Scientist: The target is a YdeI/OmpD-associated family protein from the Terrabacteria group, possibly just one domain of it.

Target sequence: MTQDSMTIPLELSSALAADKEAQTIFNNLPPSHQREYIKWVEEAKKAETRVRRVQKMLEMLKQGRDDV

The starting 86-residue minibinder: MSEEEKEYEKFRKIAIKFAKEIAKEEDVVIVLDFRKTKSGRGYAFGISAGPNEEEAKKKAEKIAKEYEEESGDVEIIEVIVVPKQN

Here is the predicted structure of the unmutated complex.
């Protein structure tokens, strides 16, 4: 299976790799939803802000799960 | 009240709580764009931040427009502005 088109920020990819539940949920999101999360992290200029946003985002993925 | 509406309200409350926390921690204005998929009942939100409402809304509008034009699979159903919390 070939999957391309999206560059995932390091902070997000690292956090997802460390959290199998969040990784599974993220992978099952439509690409359009995945792209929104990626853009949100990318808007942060400072690394510490990106990490903070990633942590909040992973919490959201587990609590406010999108239907696919 | 339908199960779909109950799910949206729960999702919405969580997203607003999240946005308020970010607004306080980062001292920014947050704009939430709530969306549903055109094909089903799925919900999502877009989130944008700026130093003031004008800037945050501008980012939100640009992202939402590009996303809608690019994908075409979502519809914006609610927009909420979360002011600075400090």
């Amino acid at each position: 299976m070939t999957q391309d088109s999206m560059t995932i920020p390091l902070e997000l990819s690292s956090a997802l790799a460390a959290d199998k539940e969040a990784q599974t949920i993220f992978n099952n999101l439509p690409p359009s939803h995945q792209r929104e999360y990626i853009k949100w992290v990318e808007e942060a200029k400072k690394a510490e802000t990106r990490v903070r946003r990633v942590q909040k985002m992973l919490e959201m993925l587990k609590q406010g799960r999108d239907d696919v | 009240m339908s199960e779909e509406e109950k799910e949206y309200e729960k999702f919405r409350k969580i997203a607003i709580k999240f946005a308020k926390e970010i607004a306080k921690e980062e001292d920014v204005v947050i704009v939430l764009d709530f969306r549903k998929t055109k094909s089903g009942r799925g919900y999502a939100f877009g989130i944008s931040a700026g130093p003031n409402e004008e800037e945050a809304k501008k980012k939100a509008e640009k992202i939402a427009k590009e996303y809608e034009e690019e994908s075409g699979d979502v519809e914006i159903i609610e927009v909420i502005v979360v002011p600075k919390q400090n």

What is the site like?

Colleague: It is mostly helical, with hydrophobic side chains such as target Y37, W40 and M60 among charged ones. All structures and binding outcomes here are computed, not measured. Each variant mutates the template, the best binder design so far.

Scientist: Take G to P at position 46 and S to Q at position 48, on strand 2, where the old residues graze target E36 and W40. Is predicted binding worse?

Colleague: Yes, worse, with no reliable pose. Proline may disrupt the strand.

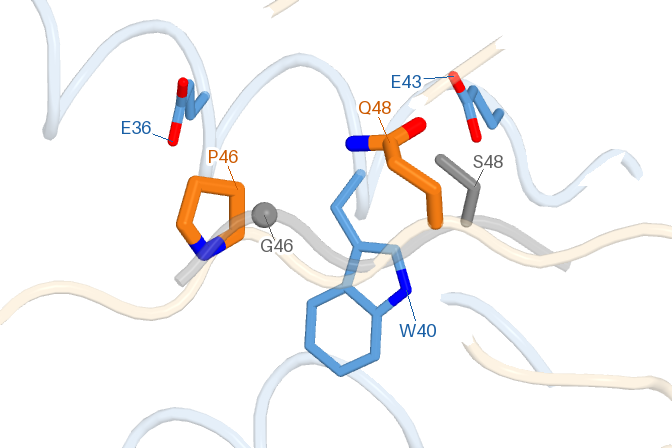
G to P at position 46 and S to Q at position 48, near target E36, W40 and E43, with old side chains gray, new ones orange and target residues blue. The close-ups each come from a single predicted structure, whose polar contacts are dashed; the text follows the consensus of the predictions, so the two can differ.

Scientist: Consider E to Y at position 7, E to K at position 26 and Y to F at position 67. E7 has no steady contact, E26 pairs with target R53, and Y67 hydrogen-bonds to target S32. Would the modelled variant bind less well?

Colleague: Yes, less well, and its placement is uncertain. Lysine could repel target R53, and phenylalanine lacks tyrosine's hydrogen-bonding hydroxyl.

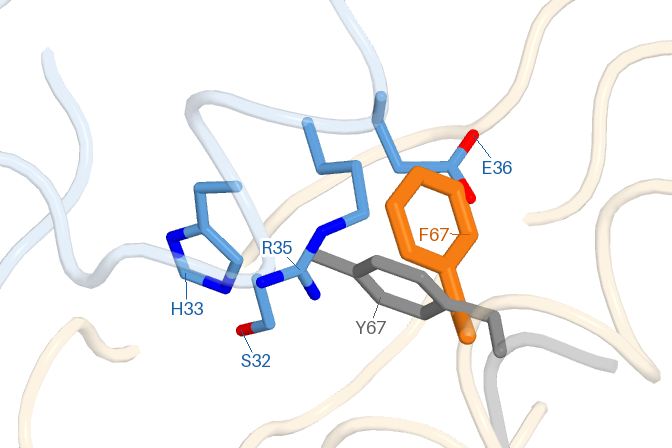
Y to F at position 67, overlaid on the template's pose near target S32 and H33.

Scientist: F to L at position 34 and I to V at position 77 alter strand residues without steady target contacts. Is this a poorer predicted binder?

Colleague: No, a better one, and the new template. Neither new residue engages the target, but binder F11 and A15 now reach target M60. Altered internal packing might be responsible.

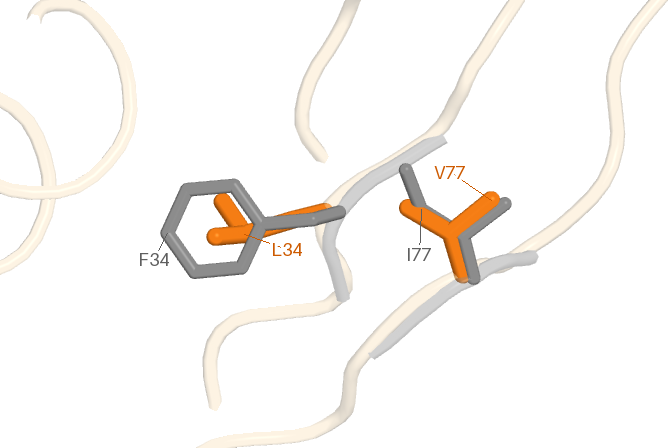
F to L at position 34 and I to V at position 77, with the old binder overlaid on the new pose.

Scientist: Take E to M at position 25, E to Q at position 26 and I to F at position 63. The helix 1 glutamates form salt bridges with target R52, R53 and K56, while I63 touches target E36. Is stronger binding predicted?

Colleague: No, it appears weaker. The pose changes, putting M25 against target N27 and F63 against target S5 and M6. The lost charge pairs probably helped orient the binder.

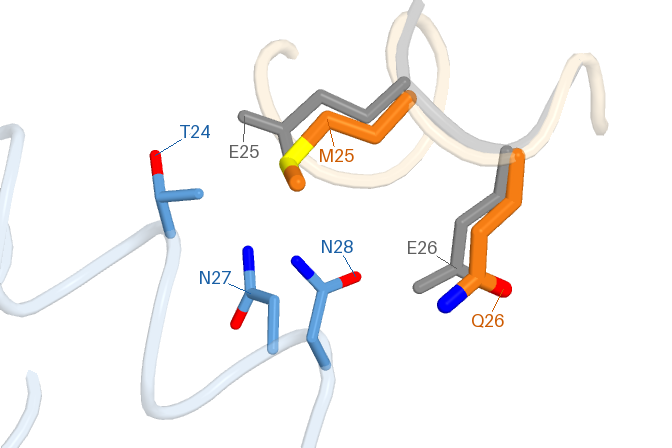
E to M at position 25 and E to Q at position 26, near target T24, N27 and N28, with the old binder overlaid on the new pose.

Scientist: How do V to I at position 31 and F to Q at position 45 affect computed binding favourability? V31 has no steady contact; F45, on strand 2, rests against target Y37, M57 and M60.

Colleague: It goes down. Q45 hydrogen-bonds to target Y37 and still touches M60, but loses M57. This hydrophobic patch probably prefers the ring.

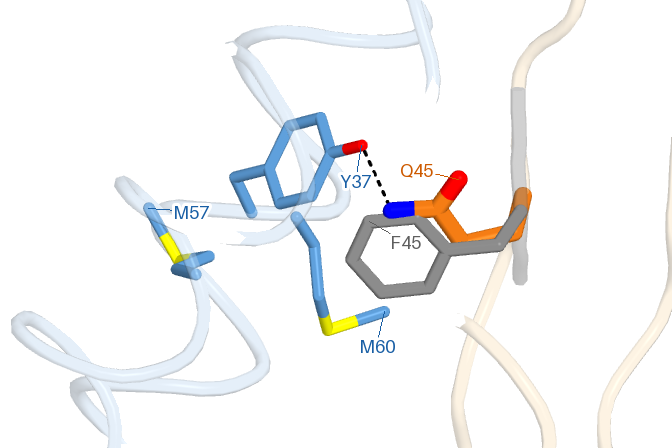
F to Q at position 45, beside target Y37, M57 and M60.

Scientist: Consider F to L at position 11, E to A at position 26 and Y to R at position 43. F11 covers target M60, Q63 and G64, E26 pairs with target R53, and Y43 grazes target G64 and R65. Is predicted binding worse?

Colleague: Yes, far worse, with no dependable pose. Reduced packing and a missing salt bridge could both contribute.

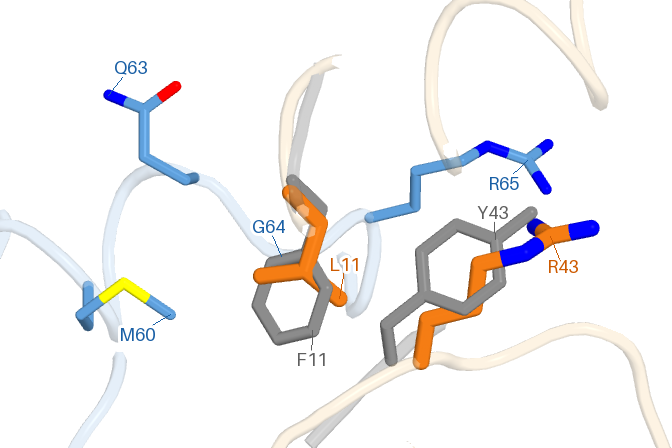
F to L at position 11 and Y to R at position 43, overlaid on the template's pose near target M60, Q63, G64 and R65.

Scientist: Now combine F to Q at position 45, on the hydrophobic patch, with G to P at position 46, by target E36. Would the modelled variant bind less well?

Colleague: Yes, much less well, and no clear pose emerges. Q45 held a pose earlier, so proline may add backbone strain.

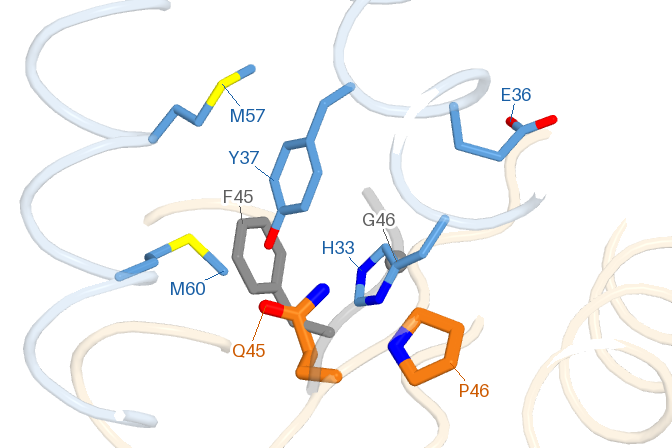
F to Q at position 45 and G to P at position 46, near target E36, Y37, M57 and M60.

Scientist: Take R to Y at position 41 and I to E at position 47. Loop residue R41 brushes target R65, D66 and D67; I47 lies against target W40. Is this a poorer predicted binder?

Colleague: Yes, far poorer, with uncertain placement. Burying a charge against tryptophan is plausibly costly.

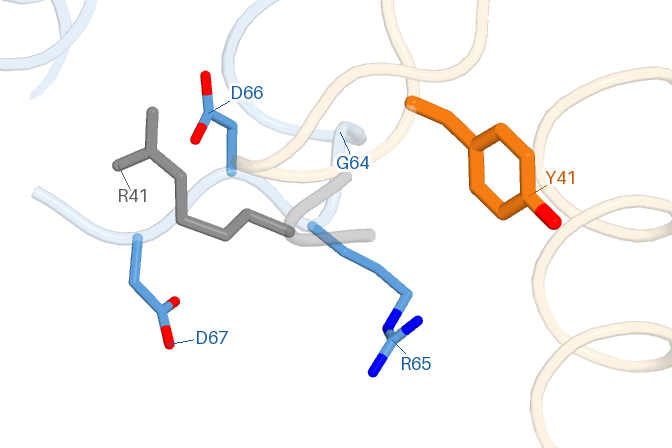
R to Y at position 41, overlaid on the template's pose near target R65, D66 and D67.

Scientist: What about F to N at position 18 and R to K at position 41? F18, on helix 1, touches target K56, E59 and M60, while R41 skims the target's loop. Is stronger binding predicted?

Colleague: Yes, it appears stronger, and this becomes the template. N18 keeps touching target K56 and M60 and hydrogen-bonds to E59, while K41 has no steady contact. An amide may suit this charged edge, though either mutation could contribute.

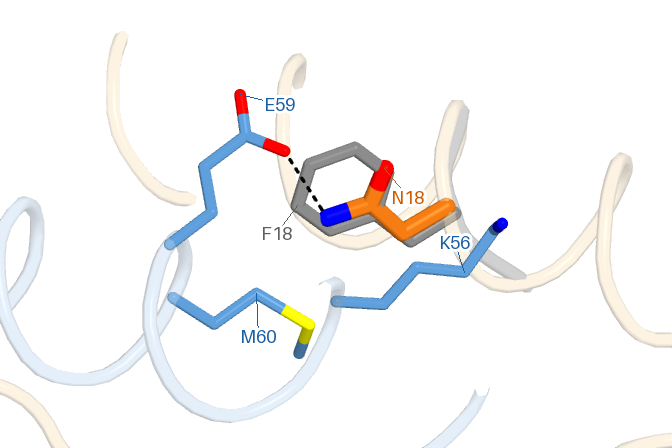
F to N at position 18, beside target K56, E59 and M60.

Scientist: How do F to M at position 11, F to I at position 45 and E to D at position 78 affect computed favourability? Both rings touch target M60, F45 now also reaches target L61, and E78 has no steady contact.

Colleague: It falls sharply. M11 retains only target G64, and I45 packs only against target M60, its backbone bond shifting from target Y37 to H33. Shape seems to matter alongside hydrophobicity.

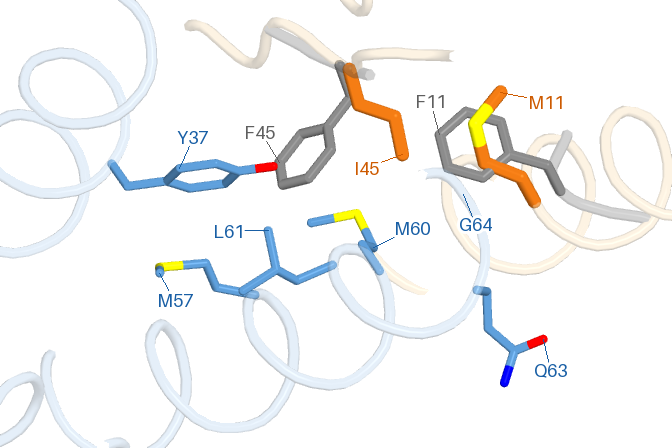
F to I at position 45 and F to M at position 11, near target Y37, M60 and G64.

Scientist: Consider I to E at position 14, E to M at position 26 and F to Q at position 45. I14 touches target E59 and Q63, E26 pairs with target R53, and F45 covers the patch. Is predicted binding worse?

Colleague: Yes, far worse, with no trustworthy pose. E14 could repel target E59, compounding the loss of the ring and salt bridge.

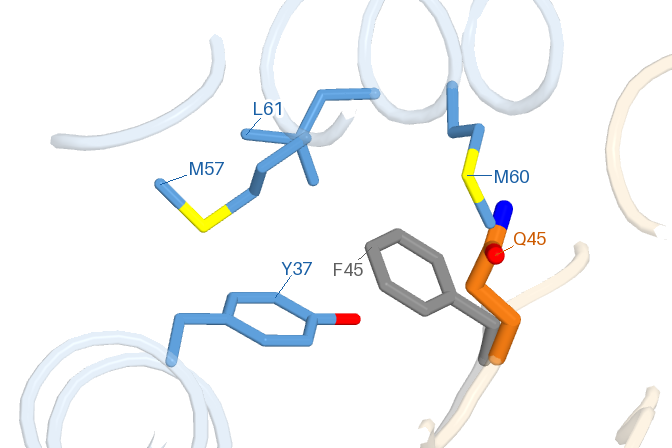
F to Q at position 45, overlaid on the template's pose near target Y37, M57, M60 and L61.

Scientist: Take F to S at position 11, against target M60, Q63 and G64, and I to K at position 63, against target E36. Would the modelled variant bind less well?

Colleague: Yes, much less well. S11 hydrogen-bonds to target Q63's backbone and K63 still touches target E36, but binder Y43 and F45 lose their backbone bonds to the target. F11's bulk may help seat that strand.

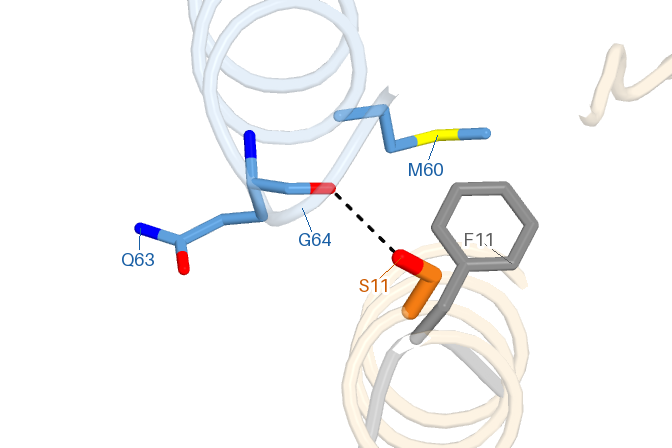
F to S at position 11, beside target M60, Q63 and G64.

Scientist: Consider N to E at position 18, S to E at position 48 and Y to D at position 67. N18 bonds to target E59, S48 grazes target W40, and Y67 touches target H33 and E36. Is this a poorer predicted binder?

Colleague: Yes, far poorer, without a reliable pose. The new acids may repel target E59 and E36.

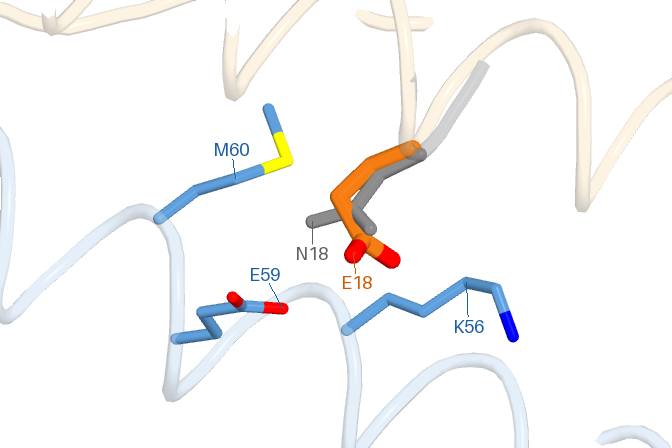
N to E at position 18, overlaid on the template's pose near target K56, E59 and M60.

Scientist: Take E to L at position 21, E to L at position 25 and F to R at position 45. Both glutamates pair with target K56, and F45 occupies the patch. Is stronger binding predicted?

Colleague: No, it appears far weaker, and the pose is unresolved. Removing salt bridges while putting charge on a hydrophobic surface likely hurts.

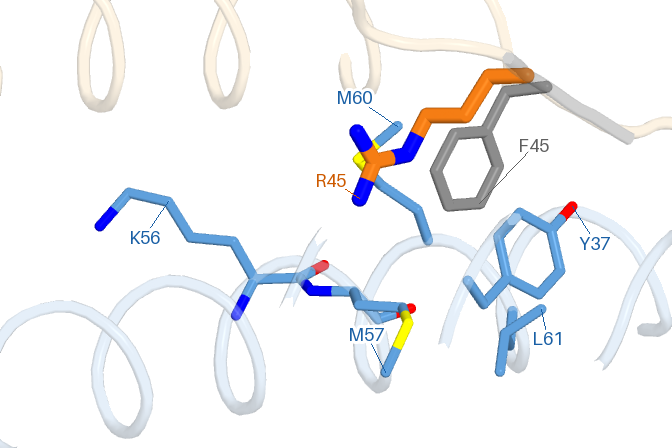
F to R at position 45, overlaid on the template's pose near target Y37, M57 and M60.

Scientist: How do N to F at position 18 and R to L at position 35 affect computed favourability? N18 bonds to target E59, and binder R35, on strand 1, pairs with target E36.

Colleague: It drops steeply, leaving no clear pose. Earlier templates tolerate F18, so suspicion falls on L35 or the combination.

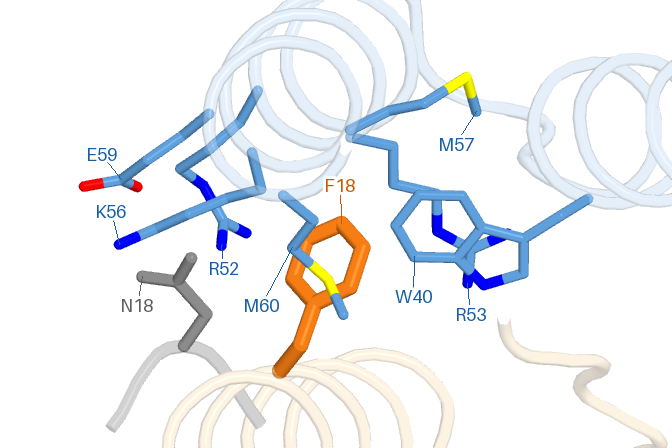
N to F at position 18, near target K56, E59 and M60.

Scientist: Consider G to T at position 46, grazing target E36, and D to L at position 73, in a loop grazing target P30 and H33. Is predicted binding worse?

Colleague: Yes, far worse. Neither new residue makes steady contact, yet binder N18, R35 and A49 lose their links to target E59, E36 and W40, respectively. Position 46 may lack room for a side chain.

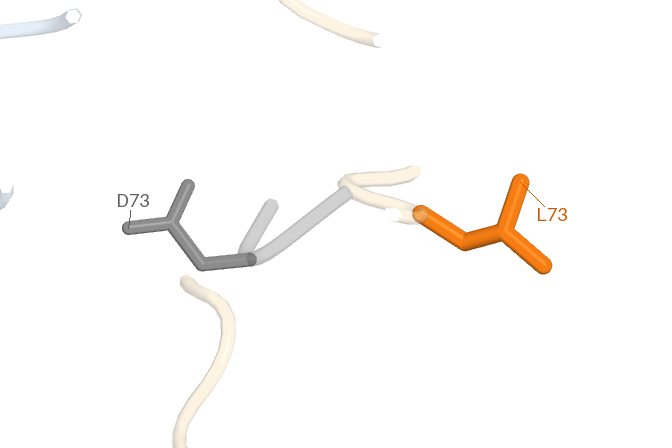
D to L at position 73, with the old binder overlaid on the new pose.

Scientist: Take E to L at position 7, which brushes target Q63, and R to E at position 35, which pairs with target E36. Would the modelled variant bind less well?

Colleague: Yes, less well. E35 hydrogen-bonds to target H33, but the salt bridge is gone and binder E66 sits near target E36, probably adding repulsion.

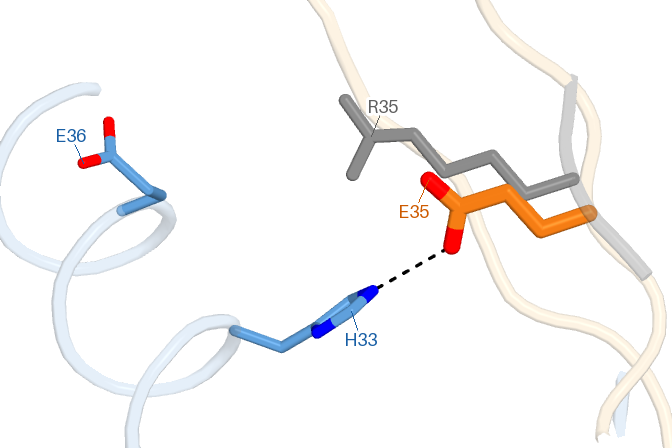
R to E at position 35, beside target H33 and E36.

Scientist: Consider A to V at position 44, Y to Q at position 67 and S to E at position 71. A44 grazes target H33 and Y37; on helix 2, Y67 touches target H33 and E36, and S71 has no steady contact. Is this a poorer predicted binder?

Colleague: No, a better one, so it becomes the template. V44 packs against target H33, Q67 hydrogen-bonds to target E36, and E71 to target S32's side chain and backbone. Binder T37 and S39 also gain bonds to target D66. This polar network likely helps, though no single mutation can be credited.

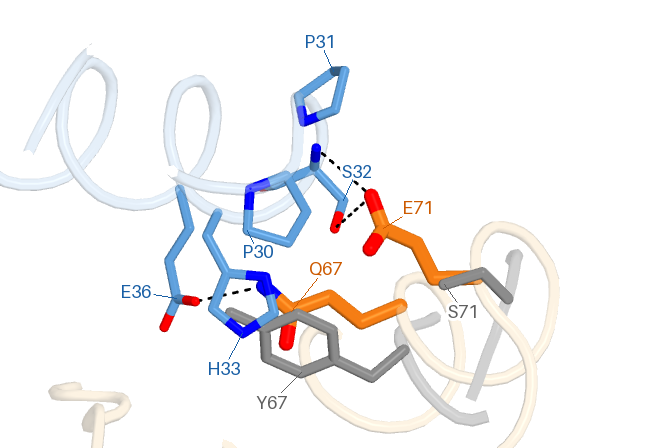
Y to Q at position 67 and S to E at position 71, near target P30, S32, H33 and E36.

Scientist: Which design is best overall?

Colleague: That last variant, predicted to bind far better than the start, with a confidently modelled interface: MSEEEKEYEKFRKIAIKNAKEIAKEEDVVIVLDLRKTKSGKGYVFGISAGPNEEEAKKKAEKIAKEQEEEEGDVEIVEVIVVPKQN

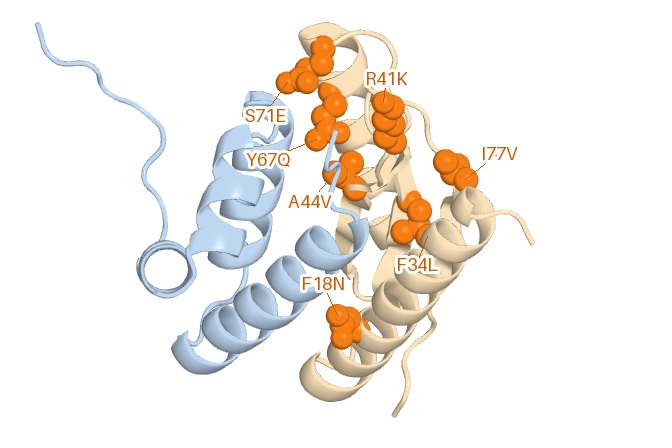
The final complex, with the target pale blue, the binder pale orange and side chains differing from the start as orange spheres.

Scientist: What does this target want from a binder?

Colleague: The predictions favor a hydrophobic centre: binder F45 on target Y37, M57, M60 and L61, F11 beside target Q63 and G64, and I22, I47 and A49 on target W40. Around it they favor matched charges, with binder E21, E25 and E26 facing target R52, R53 and K56, and binder R35 facing target E36. The best design adds neutral amides at positions 18 and 67, valine at 44 and glutamate at 71.

Mutations always come in groups here, so individual roles remain inferences. Still, the predictions argue against replacing either phenylalanine or G46, breaking those salt bridges, or putting charge on the hydrophobic centre.